# Fitting a minibinder to a Seleniivibrio receiver domain

The starting design is a helical minibinder of 93 residues, set against a response regulator receiver domain-containing protein from Seleniivibrio. Every structure here is a computer model, and the effects on binding are predicted by scoring the modelled interfaces rather than measured.

Target sequence, possibly one domain of the protein: MRKRVLLIDDEEYFRSSVKIALKREGIQVTDEQDGTDGMRNIMLSMSTGDLYDLIILDIMMPGLTGIDILEFILQNELDIPVIVVTGYMDYDLRFFCSNIKRIKVMEKPFSHDMLVSEVLSMLSGGANER

Starting binder: GEEKKRKLRELLKKLDALRAEFDEKVPGITEEERKEFVRKGIEIVDEVAAVEPERVRRVLEVFRAVPAENIETINVPAFFHSLSKTIKYNIRN

The two are predicted to dock like this:
Amino acid sequence: MRKRVLLIDDEEYFRSSVKIALKREGIQVTDEQDGTDGMRNIMLSMSTGDLYDLIILDIMMPGLTGIDILEFILQNELDIPVIVVTGYMDYDLRFFCSNIKRIKVMEKPFSHDMLVSEVLSMLSGGANER
Amino acid sequence: GEEKKRKLRELLKKLDALRAEFDEKVPGITEEERKEFVRKGIEIVDEVAAVEPERVRRVLEVFRAVPAENIETINVPAFFHSLSKTIKYNIRN
């Protein structure tokens, strides 16, 4: 079954590059440029039962912020791996990292290969690897 | 403060009653009845938004829009469950 990733980031070149790279790995990507549309997609996936397998999320976006989305994930106990990609390491994400089971924070800049590798790792991380 | 938390507790009770009513009707519920439950849930979202600050209201706008725009397909128990968790979270904060 093809894995589904939701990518929420307001930088168009980043979204396009990541989407292409993940598609090469056979991953279905839905991308949104703001947190409001990102949140909408998360809520729709909950209501249809067709959840995303992983969320890639920027913190600073127009509309709802990445913090709003992280709070929603925590409030609803969504068991979906999250990769937070941010140029803003000033945010205190320790609360979310302590309370969301599968979360990784990646500080920009990083290569798209590094992100793809982390995505693939987290998509397999629910399998008992030892 | 305390007045907001009192109103939120009242709305949580209202939602709990709505959830119980839905559960009672589920065997044989009509589409018209199901949609009416969705609308009643949306009314509760609006009441929650009326007592919340701007940042929370922005999240609640999505809570309102998704079921309204997807009334034909929305999973009512999932919507009510998520709303209940959101209200409880805001009572604690």
């Amino acid at each position: 079954m093809r894995k589904r990733v939701l990518l929420i980031d307001d930088e168009e070149y980043f979204r396009s590059s990541v989407k292409i790279a993940l598609k090469r790995e056979g991953i279905q990507v839905t991308d949104e440029q703001d947190g409001t549309d990102g949140m909408r997609n998360i809520m729709l996936s909950m209501s249809t039962g067709d959840l995303y397998d992983l969320i890639i999320l920027d913190i600073m976006m127009p509309g709802l912020t990445g913090i709003d989305i992280l709070e929603f994930i925590l409030q609803n106990e969504l068991d979906i791996p999250v990769i937070v990609v941010t140029g803003y390491m000033d945010y205190d994400l320790r609360f979310f990292c302590s309370n969301i089971k599968r979360i990784k924070v990646m500080e920009k800049p990083f290569s798209h290969d590094m992100l793809v590798s982390e995505v693939l790792s987290m998509l397999s991380g629910g399998a008992n690897e030892r | 403060g305390e007045e907001k938390k009192r109103k939120l507790r009242e709305l949580l009770k209202k939602l709990d009653a709505l959830r119980a009513e839905f559960d009672e009707k589920v065997p044989g519920i009509t589409e018209e009845e199901r949609k009416e439950f969705v609308r009643k849930g949306i009314e509760i979202v609006d009441e929650v938004a009326a007592v919340e600050p701007e940042r929370v209201r922005r999240v609640l706008e999505v809570f309102r829009a998704v079921p309204a725009e997807n009334i034909e397909t929305i999973n009512v128990p999932a919507f009510f469950h998520s709303l209940s968790k959101t209200i409880k979270y805001n009572i604690r904060n």

The binder's helix 3 lays Val62, Phe63 and Val66 around the target's Met43. On either side of them, binder Arg55 forms salt bridges with target Asp68 and Glu71, and binder Glu69 forms one with target Arg40. A loop passes target Ser47 and leads into helix 4, which runs along target Gln75, Asn76 and Glu77.

Each mutant is built from, and compared with, the best design so far, called the baseline. Mutations always refer to the binder.

## Helix 3 and its neighbors

The pair K7R and P67L is predicted to bind far better. Position 7, in helix 1, has no lasting contact with the target as either lysine or arginine. In helix 3, Pro67 also has none, while Leu67 just grazes target Ser47. Elsewhere, binder Phe63 and Ser82 gain contact with target Met46, and binder Thr86 hydrogen-bonds to target Asn76, though some helix 3 contacts go, including Arg55's bridge to target Asp68.

Proline cannot donate a backbone hydrogen bond, so replacing it may let the helix settle differently, but neither mutation is tested alone. Both enter the baseline.

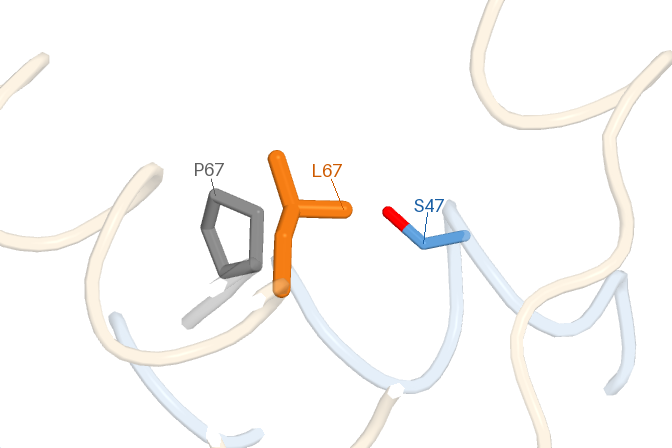
P67L beside target Ser47, with the old side chain in gray, the new one in orange and target residues in blue. In every panel, a dashed line is a polar contact in that particular model; some don't hold up in repeat predictions, and the text doesn't count them.

Combining E69A, N75Y and K85A ranks far lower. In the baseline, binder Glu69 and Lys85 form salt bridges with target Arg40 and Glu77, while the loop's Asn75 rests on target Thr48 and shares a backbone hydrogen bond with Ser47. Alanine can make neither bridge, and tyrosine adds bulk to the loop. The mutant has no reliable modelled position on the target, so the loss cannot be traced to any one change.

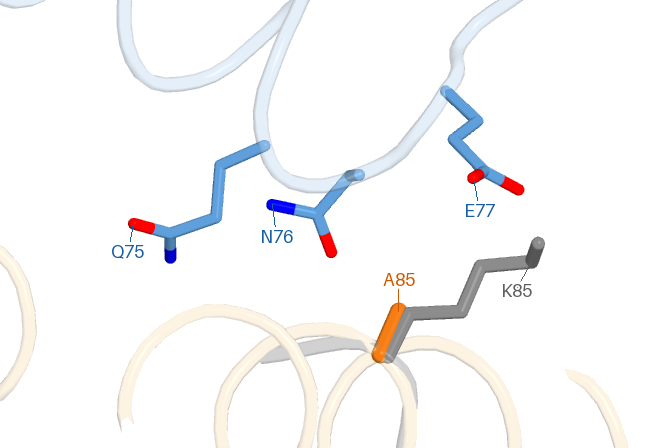
K85A near target Gln75, Asn76 and Glu77.

F63D, in helix 3, is predicted to be harmful. Phenylalanine lies against target Met43 and Met46, whereas aspartate keeps only Met43. Binder Ser82 also leaves Met46, and Thr86 loses its hydrogen bond to target Asn76. A carboxylate is probably a poor partner for these greasy methionines, since it sheds water without finding a countercharge.

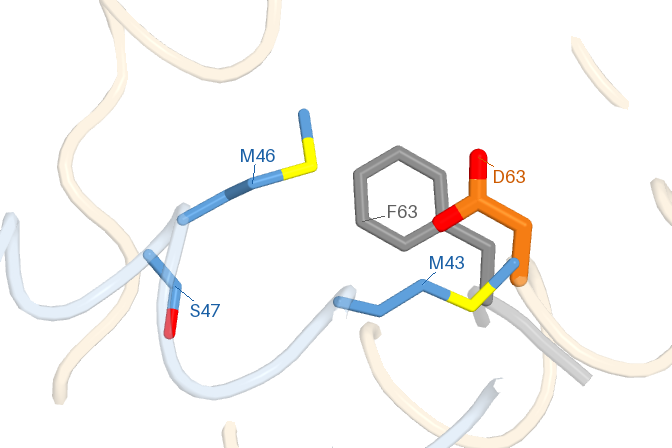
F63D with target Met43, Met46 and Ser47.

## Helix 4 and the contacts beside it

Together, K40R, S82H and T86I are predicted to be beneficial. Binder position 40, in helix 2, stays clear of the target. In helix 4, His82 keeps serine's contact with target Met46 and also reaches Asn76, packing against it and forming a hydrogen bond. Ile86 gives up threonine's hydrogen bond to Asn76 and lightly brushes target Phe72, Gln75 and Asn76. Binder Arg55 regains its bridge to target Asp68.

Histidine may take over the polar role while isoleucine adds nonpolar surface, though the credit cannot be divided. All three mutations carry forward.

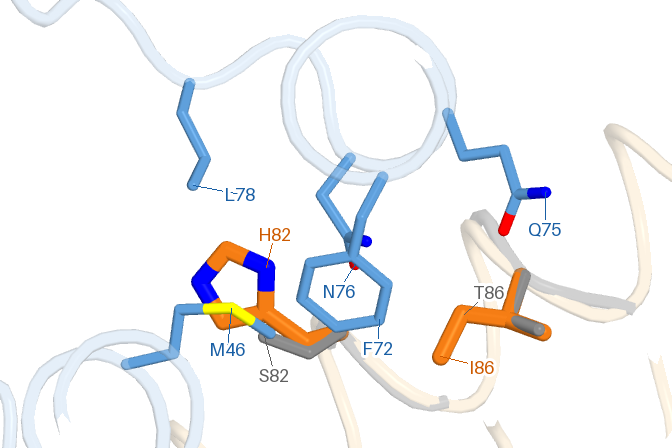
S82H and T86I among target Met46, Phe72, Gln75, Asn76 and Leu78.

Further along helix 4, N90Y is predicted to be neutral. Asparagine only skims target Gln75, while tyrosine both packs against it and hydrogen-bonds to it. Binder His82 loses its hydrogen bond to target Asn76, which may cancel the gain. The baseline keeps Asn90.

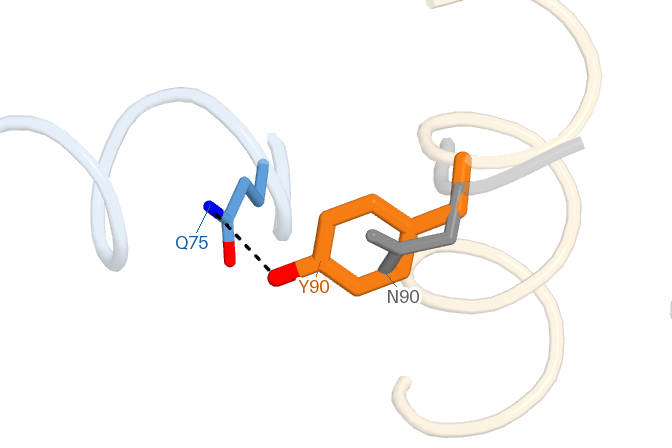
N90Y next to target Gln75.

The mutant carrying R58H, F63I and T73N is far inferior by the score. Beforehand, binder Arg58 in helix 3 grazes target Gly63 and Leu64, Phe63 sits on target Met43, and the loop's Thr73 brushes target Leu44 and Thr48. Afterward, no dependable complex emerges. A beta-branched isoleucine might fit poorly at 63, but the other two mutations could equally be responsible.

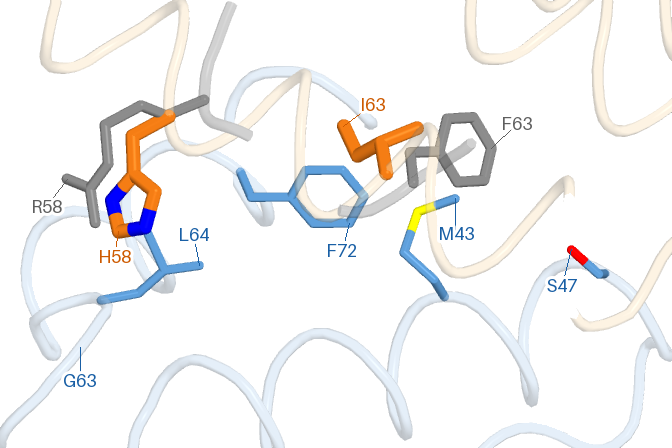
F63I and R58H with target Met43, Ser47, Gly63, Leu64 and Phe72.

E69S, in helix 3, is predicted to be harmless. The short, uncharged serine loses glutamate's salt bridge with target Arg40 and finds no steady replacement. The bridge apparently contributes little, as is common where water competes for the charges. With nothing gained, Glu69 stays.

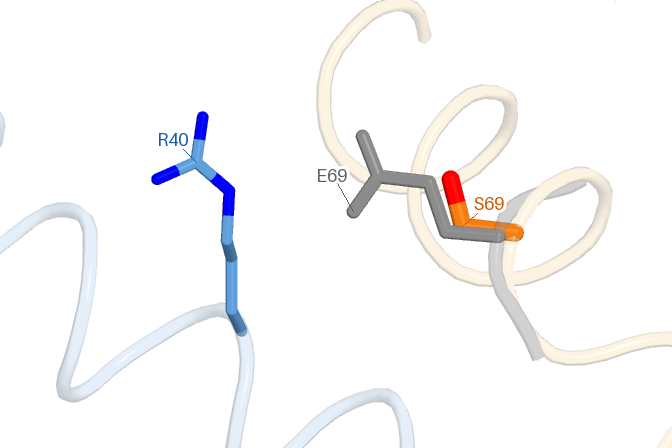
E69S beside target Arg40.

Shrinking two side chains with F63A and H82S leaves the ranking about level. Ala63 still touches target Met43, and Ser82 retains the hydrogen bond to target Asn76 without histidine's packing on Met46 and Asn76. Meanwhile, binder Val62 picks up target Met39 and Leu64, Arg58 hydrogen-bonds to the backbone of target Gly63, and Asn75 slips off target Thr48.

A small shift of helix 3 may compensate for the lost bulk, so the ring at 63 is dispensable in at least this combination. The baseline is unchanged.

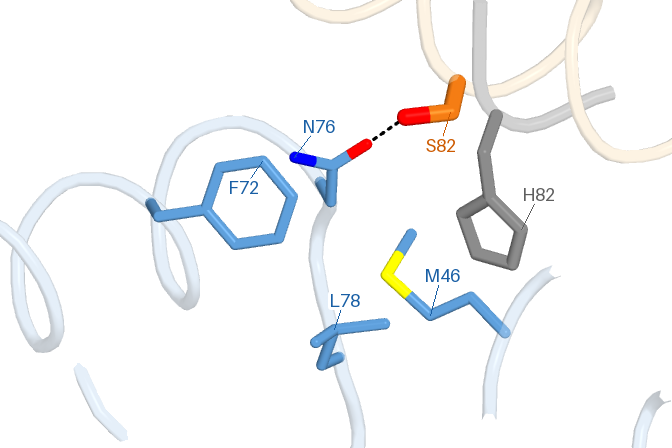
H82S with target Met46, Phe72, Asn76 and Leu78.

N90A is predicted to be strongly deleterious. Asparagine's faint touch on target Gln75 disappears with alanine, which hardly explains so large a drop. Both tolerated residues, asparagine and tyrosine, have polar groups and reach Gln75, but that is only a clue.

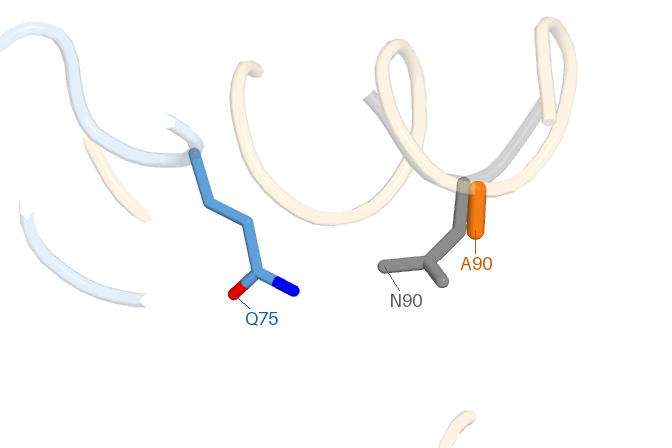
N90A near target Gln75.

## Around the target's Met43

V62L, in helix 3, ranks higher. Valine contacts just target Met43, while leucine spreads across Thr36, Met39, Arg40 and Met43. Its extra reach seems to fill a patch lined by methionines and the hydrocarbon stem of the arginine. Binder Glu69 loses its bridge to target Arg40, another sign that this pairing is optional. Leu62 joins the baseline.

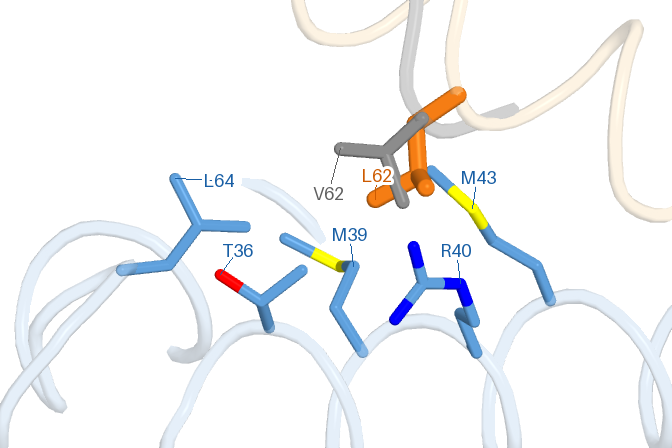
V62L among target Thr36, Met39, Arg40, Met43 and Leu64.

At the same position, L62Y is predicted to bind much worse. Tyrosine touches the same target residues as leucine. The mutant even adds contacts, with binder Tyr89 on target Leu74 and a salt bridge from binder Arg92 to target Glu77. The contacts do not account for the result, though a rigid ring with a polar tip may suit this patch less well than an aliphatic chain.

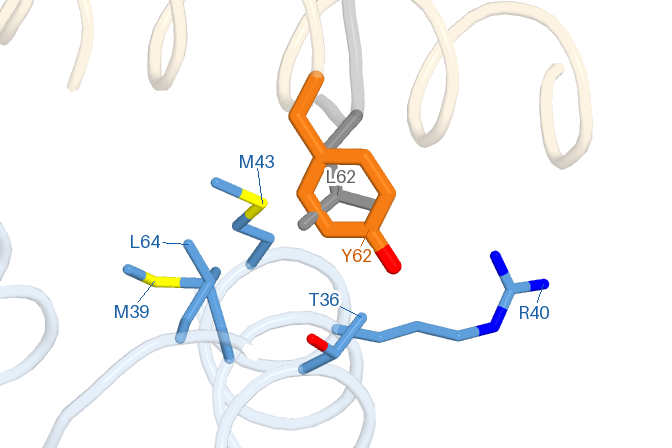
L62Y with target Thr36, Met39, Arg40, Met43 and Leu64.

## Along the rim

H82V, in helix 4, scores about the same as the baseline. In this background, histidine's steady contact is with target Met46, and valine preserves it. Binder Glu69 recovers its bridge and Ala78 meets target Ser47, while Phe63 leaves target Met46 and Ile86 leaves target Asn76. Position 82 appears fairly permissive, and histidine remains.

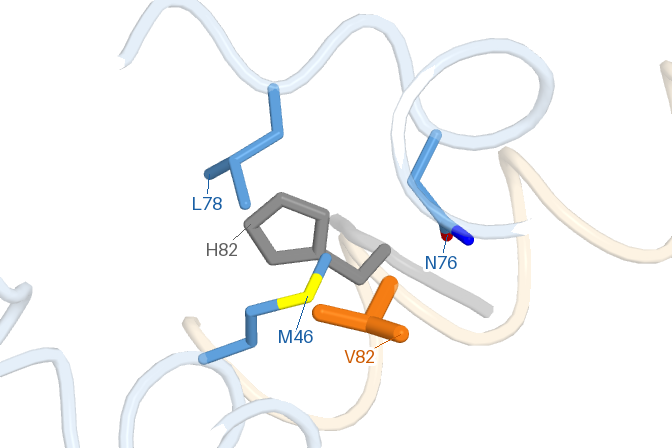
H82V near target Met46, Asn76 and Leu78.

R55I, N70H and I86M together are predicted to be very harmful. In the baseline, binder Arg55 pairs with target Asp68 and Glu71, Asn70 rests on target Leu44, and Ile86 on target Asn76. Isoleucine at 55 removes the positive charge facing that acidic patch, a plausible cost. However, the mutant's placement is too uncertain to show which change matters.

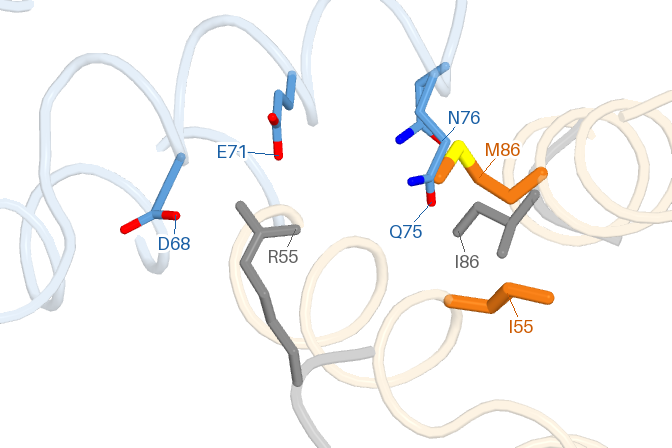
I86M and R55I, with the mutant overlaid on the earlier design's pose, beside target Asp68, Glu71, Gln75 and Asn76.

In the loop, T73I is superior by the score. Threonine only brushes target Leu44 and Thr48, while isoleucine packs properly against Thr48. Binder Glu69's bridge to target Arg40 also returns. Isoleucine keeps threonine's branched shape but replaces the hydroxyl with a longer hydrocarbon arm, which likely suits Thr48's methyl group. The baseline takes on Ile73.

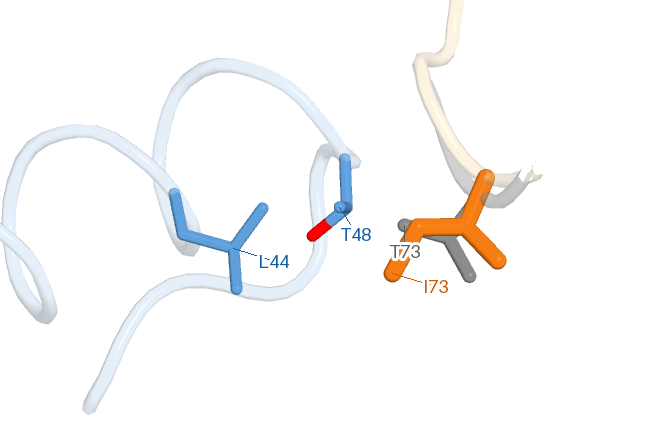
T73I beside target Leu44 and Thr48.

## Side-chain shape along helix 3

The double mutant V66M and I74V ranks much lower. Met66 touches target Arg40, Met43 and Leu44, just as valine does. In the loop, Val74 keeps isoleucine's slight contact with target Ser47 but loses Leu44, and binder Phe63 comes away from target Met46. The longer methionine may crowd a site that valine already fills, although the shortened side chain at 74 could also contribute.

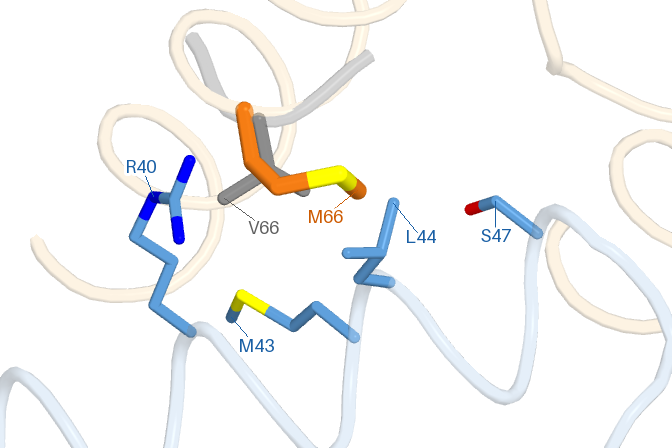
V66M with target Arg40, Met43, Leu44 and Ser47.

Introducing V59M and L62M is predicted to be neutral. Position 59 trades target Phe72 for Met39. Met62 keeps leucine's contacts with target Met39, Arg40 and Met43 and exchanges Thr36 for Leu64. Binder Arg55 gains a bridge to target Glu71, while Phe63 loses target Met46 and Lys85 loses its packing on target Asn76. Flexible methionines seem to cover this nonpolar patch about equally well, and the baseline stands.

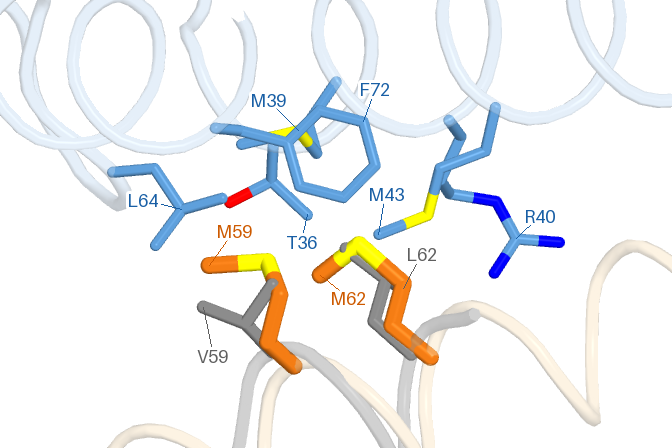
L62M and V59M among target Thr36, Met39, Arg40, Met43, Leu64 and Phe72.

With L62F, V66A and I86T, the design is predicted to bind far worse. Leu62 and Val66 normally share target Arg40 and Met43, and Ile86 lies on target Asn76. The mutant yields no trustworthy docked structure. A ring at 62 recalls the tyrosine result, and alanine could leave a gap at 66, but neither effect is isolated from the other or from the return to Thr86.

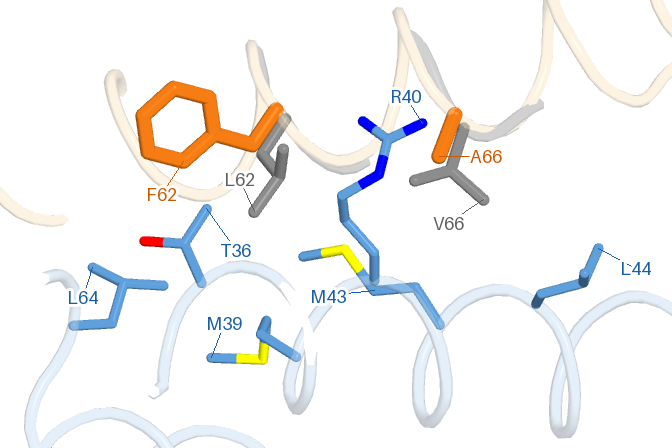
L62F and V66A, with the mutant overlaid on the earlier design's pose, near target Thr36, Met39, Arg40, Met43, Leu44 and Leu64.

F63M is predicted to be deleterious. Like aspartate, methionine keeps target Met43 but loses Met46, and a new bridge from binder Arg55 to target Glu71 does not make up the difference. Being nonpolar is apparently not enough here. The ring may span both methionines better, though the neutral F63A and H82S pair shows that context matters. Phe63 stays.

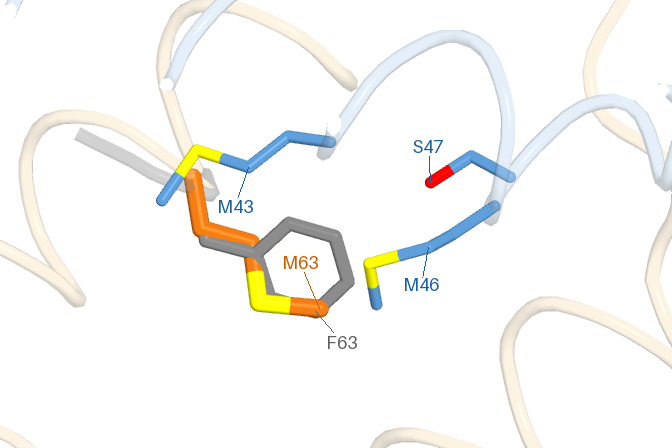
F63M with target Met43, Met46 and Ser47.

## The assembled interface

The best design overall carries K7R, K40R, V62L, P67L, T73I, S82H and T86I. It ranks far higher than the starting design, and its interface is predicted with confidence.

Final binder: GEEKKRRLRELLKKLDALRAEFDEKVPGITEEERKEFVRRGIEIVDEVAAVEPERVRRVLELFRAVLAENIEIINVPAFFHHLSKIIKYNIRN

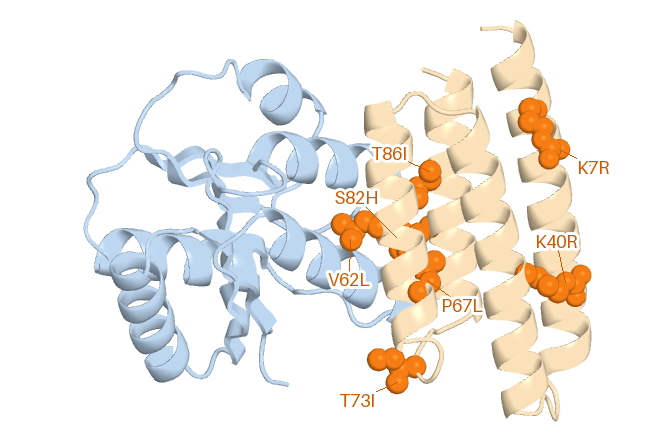
The whole final complex, with the target in pale blue, the binder in pale orange and side chains that differ from the start as orange spheres.

## What this target wants

The predictions favor a nonpolar helix face over the target's Met39, Met43, Leu44 and Met46, with side chains of the right shape. Binder position 62 does well with leucine and tolerates methionine alongside Met59. Phenylalanine is the best-supported choice at 63, and compact valine at 66. In the loop, isoleucine at 73 adds packing on target Thr48, next to Asn75's backbone hydrogen bond with target Ser47. Leucine at 67 belongs to the pair with the largest predicted gain.

On helix 4, the models favor His82 and Ile86 against target Met46 and Asn76, with room for valine at 82. Binder Lys85 pairs with target Glu77, and Tyr89 rests on target Gln75. Position 90 accepts asparagine or tyrosine, both polar and able to reach Gln75. The salt bridge from binder Glu69 appears optional.

The predictions argue against tyrosine at 62, aspartate or methionine at 63, and alanine at 90. Phenylalanine at 62, resizing 66, and removing the charges at 55 or 85 also call for caution, though those changes appear only in combinations. Extra contacts alone are a poor guide, since the clearest single-mutation gains come from modestly larger aliphatic side chains at 62 and 73.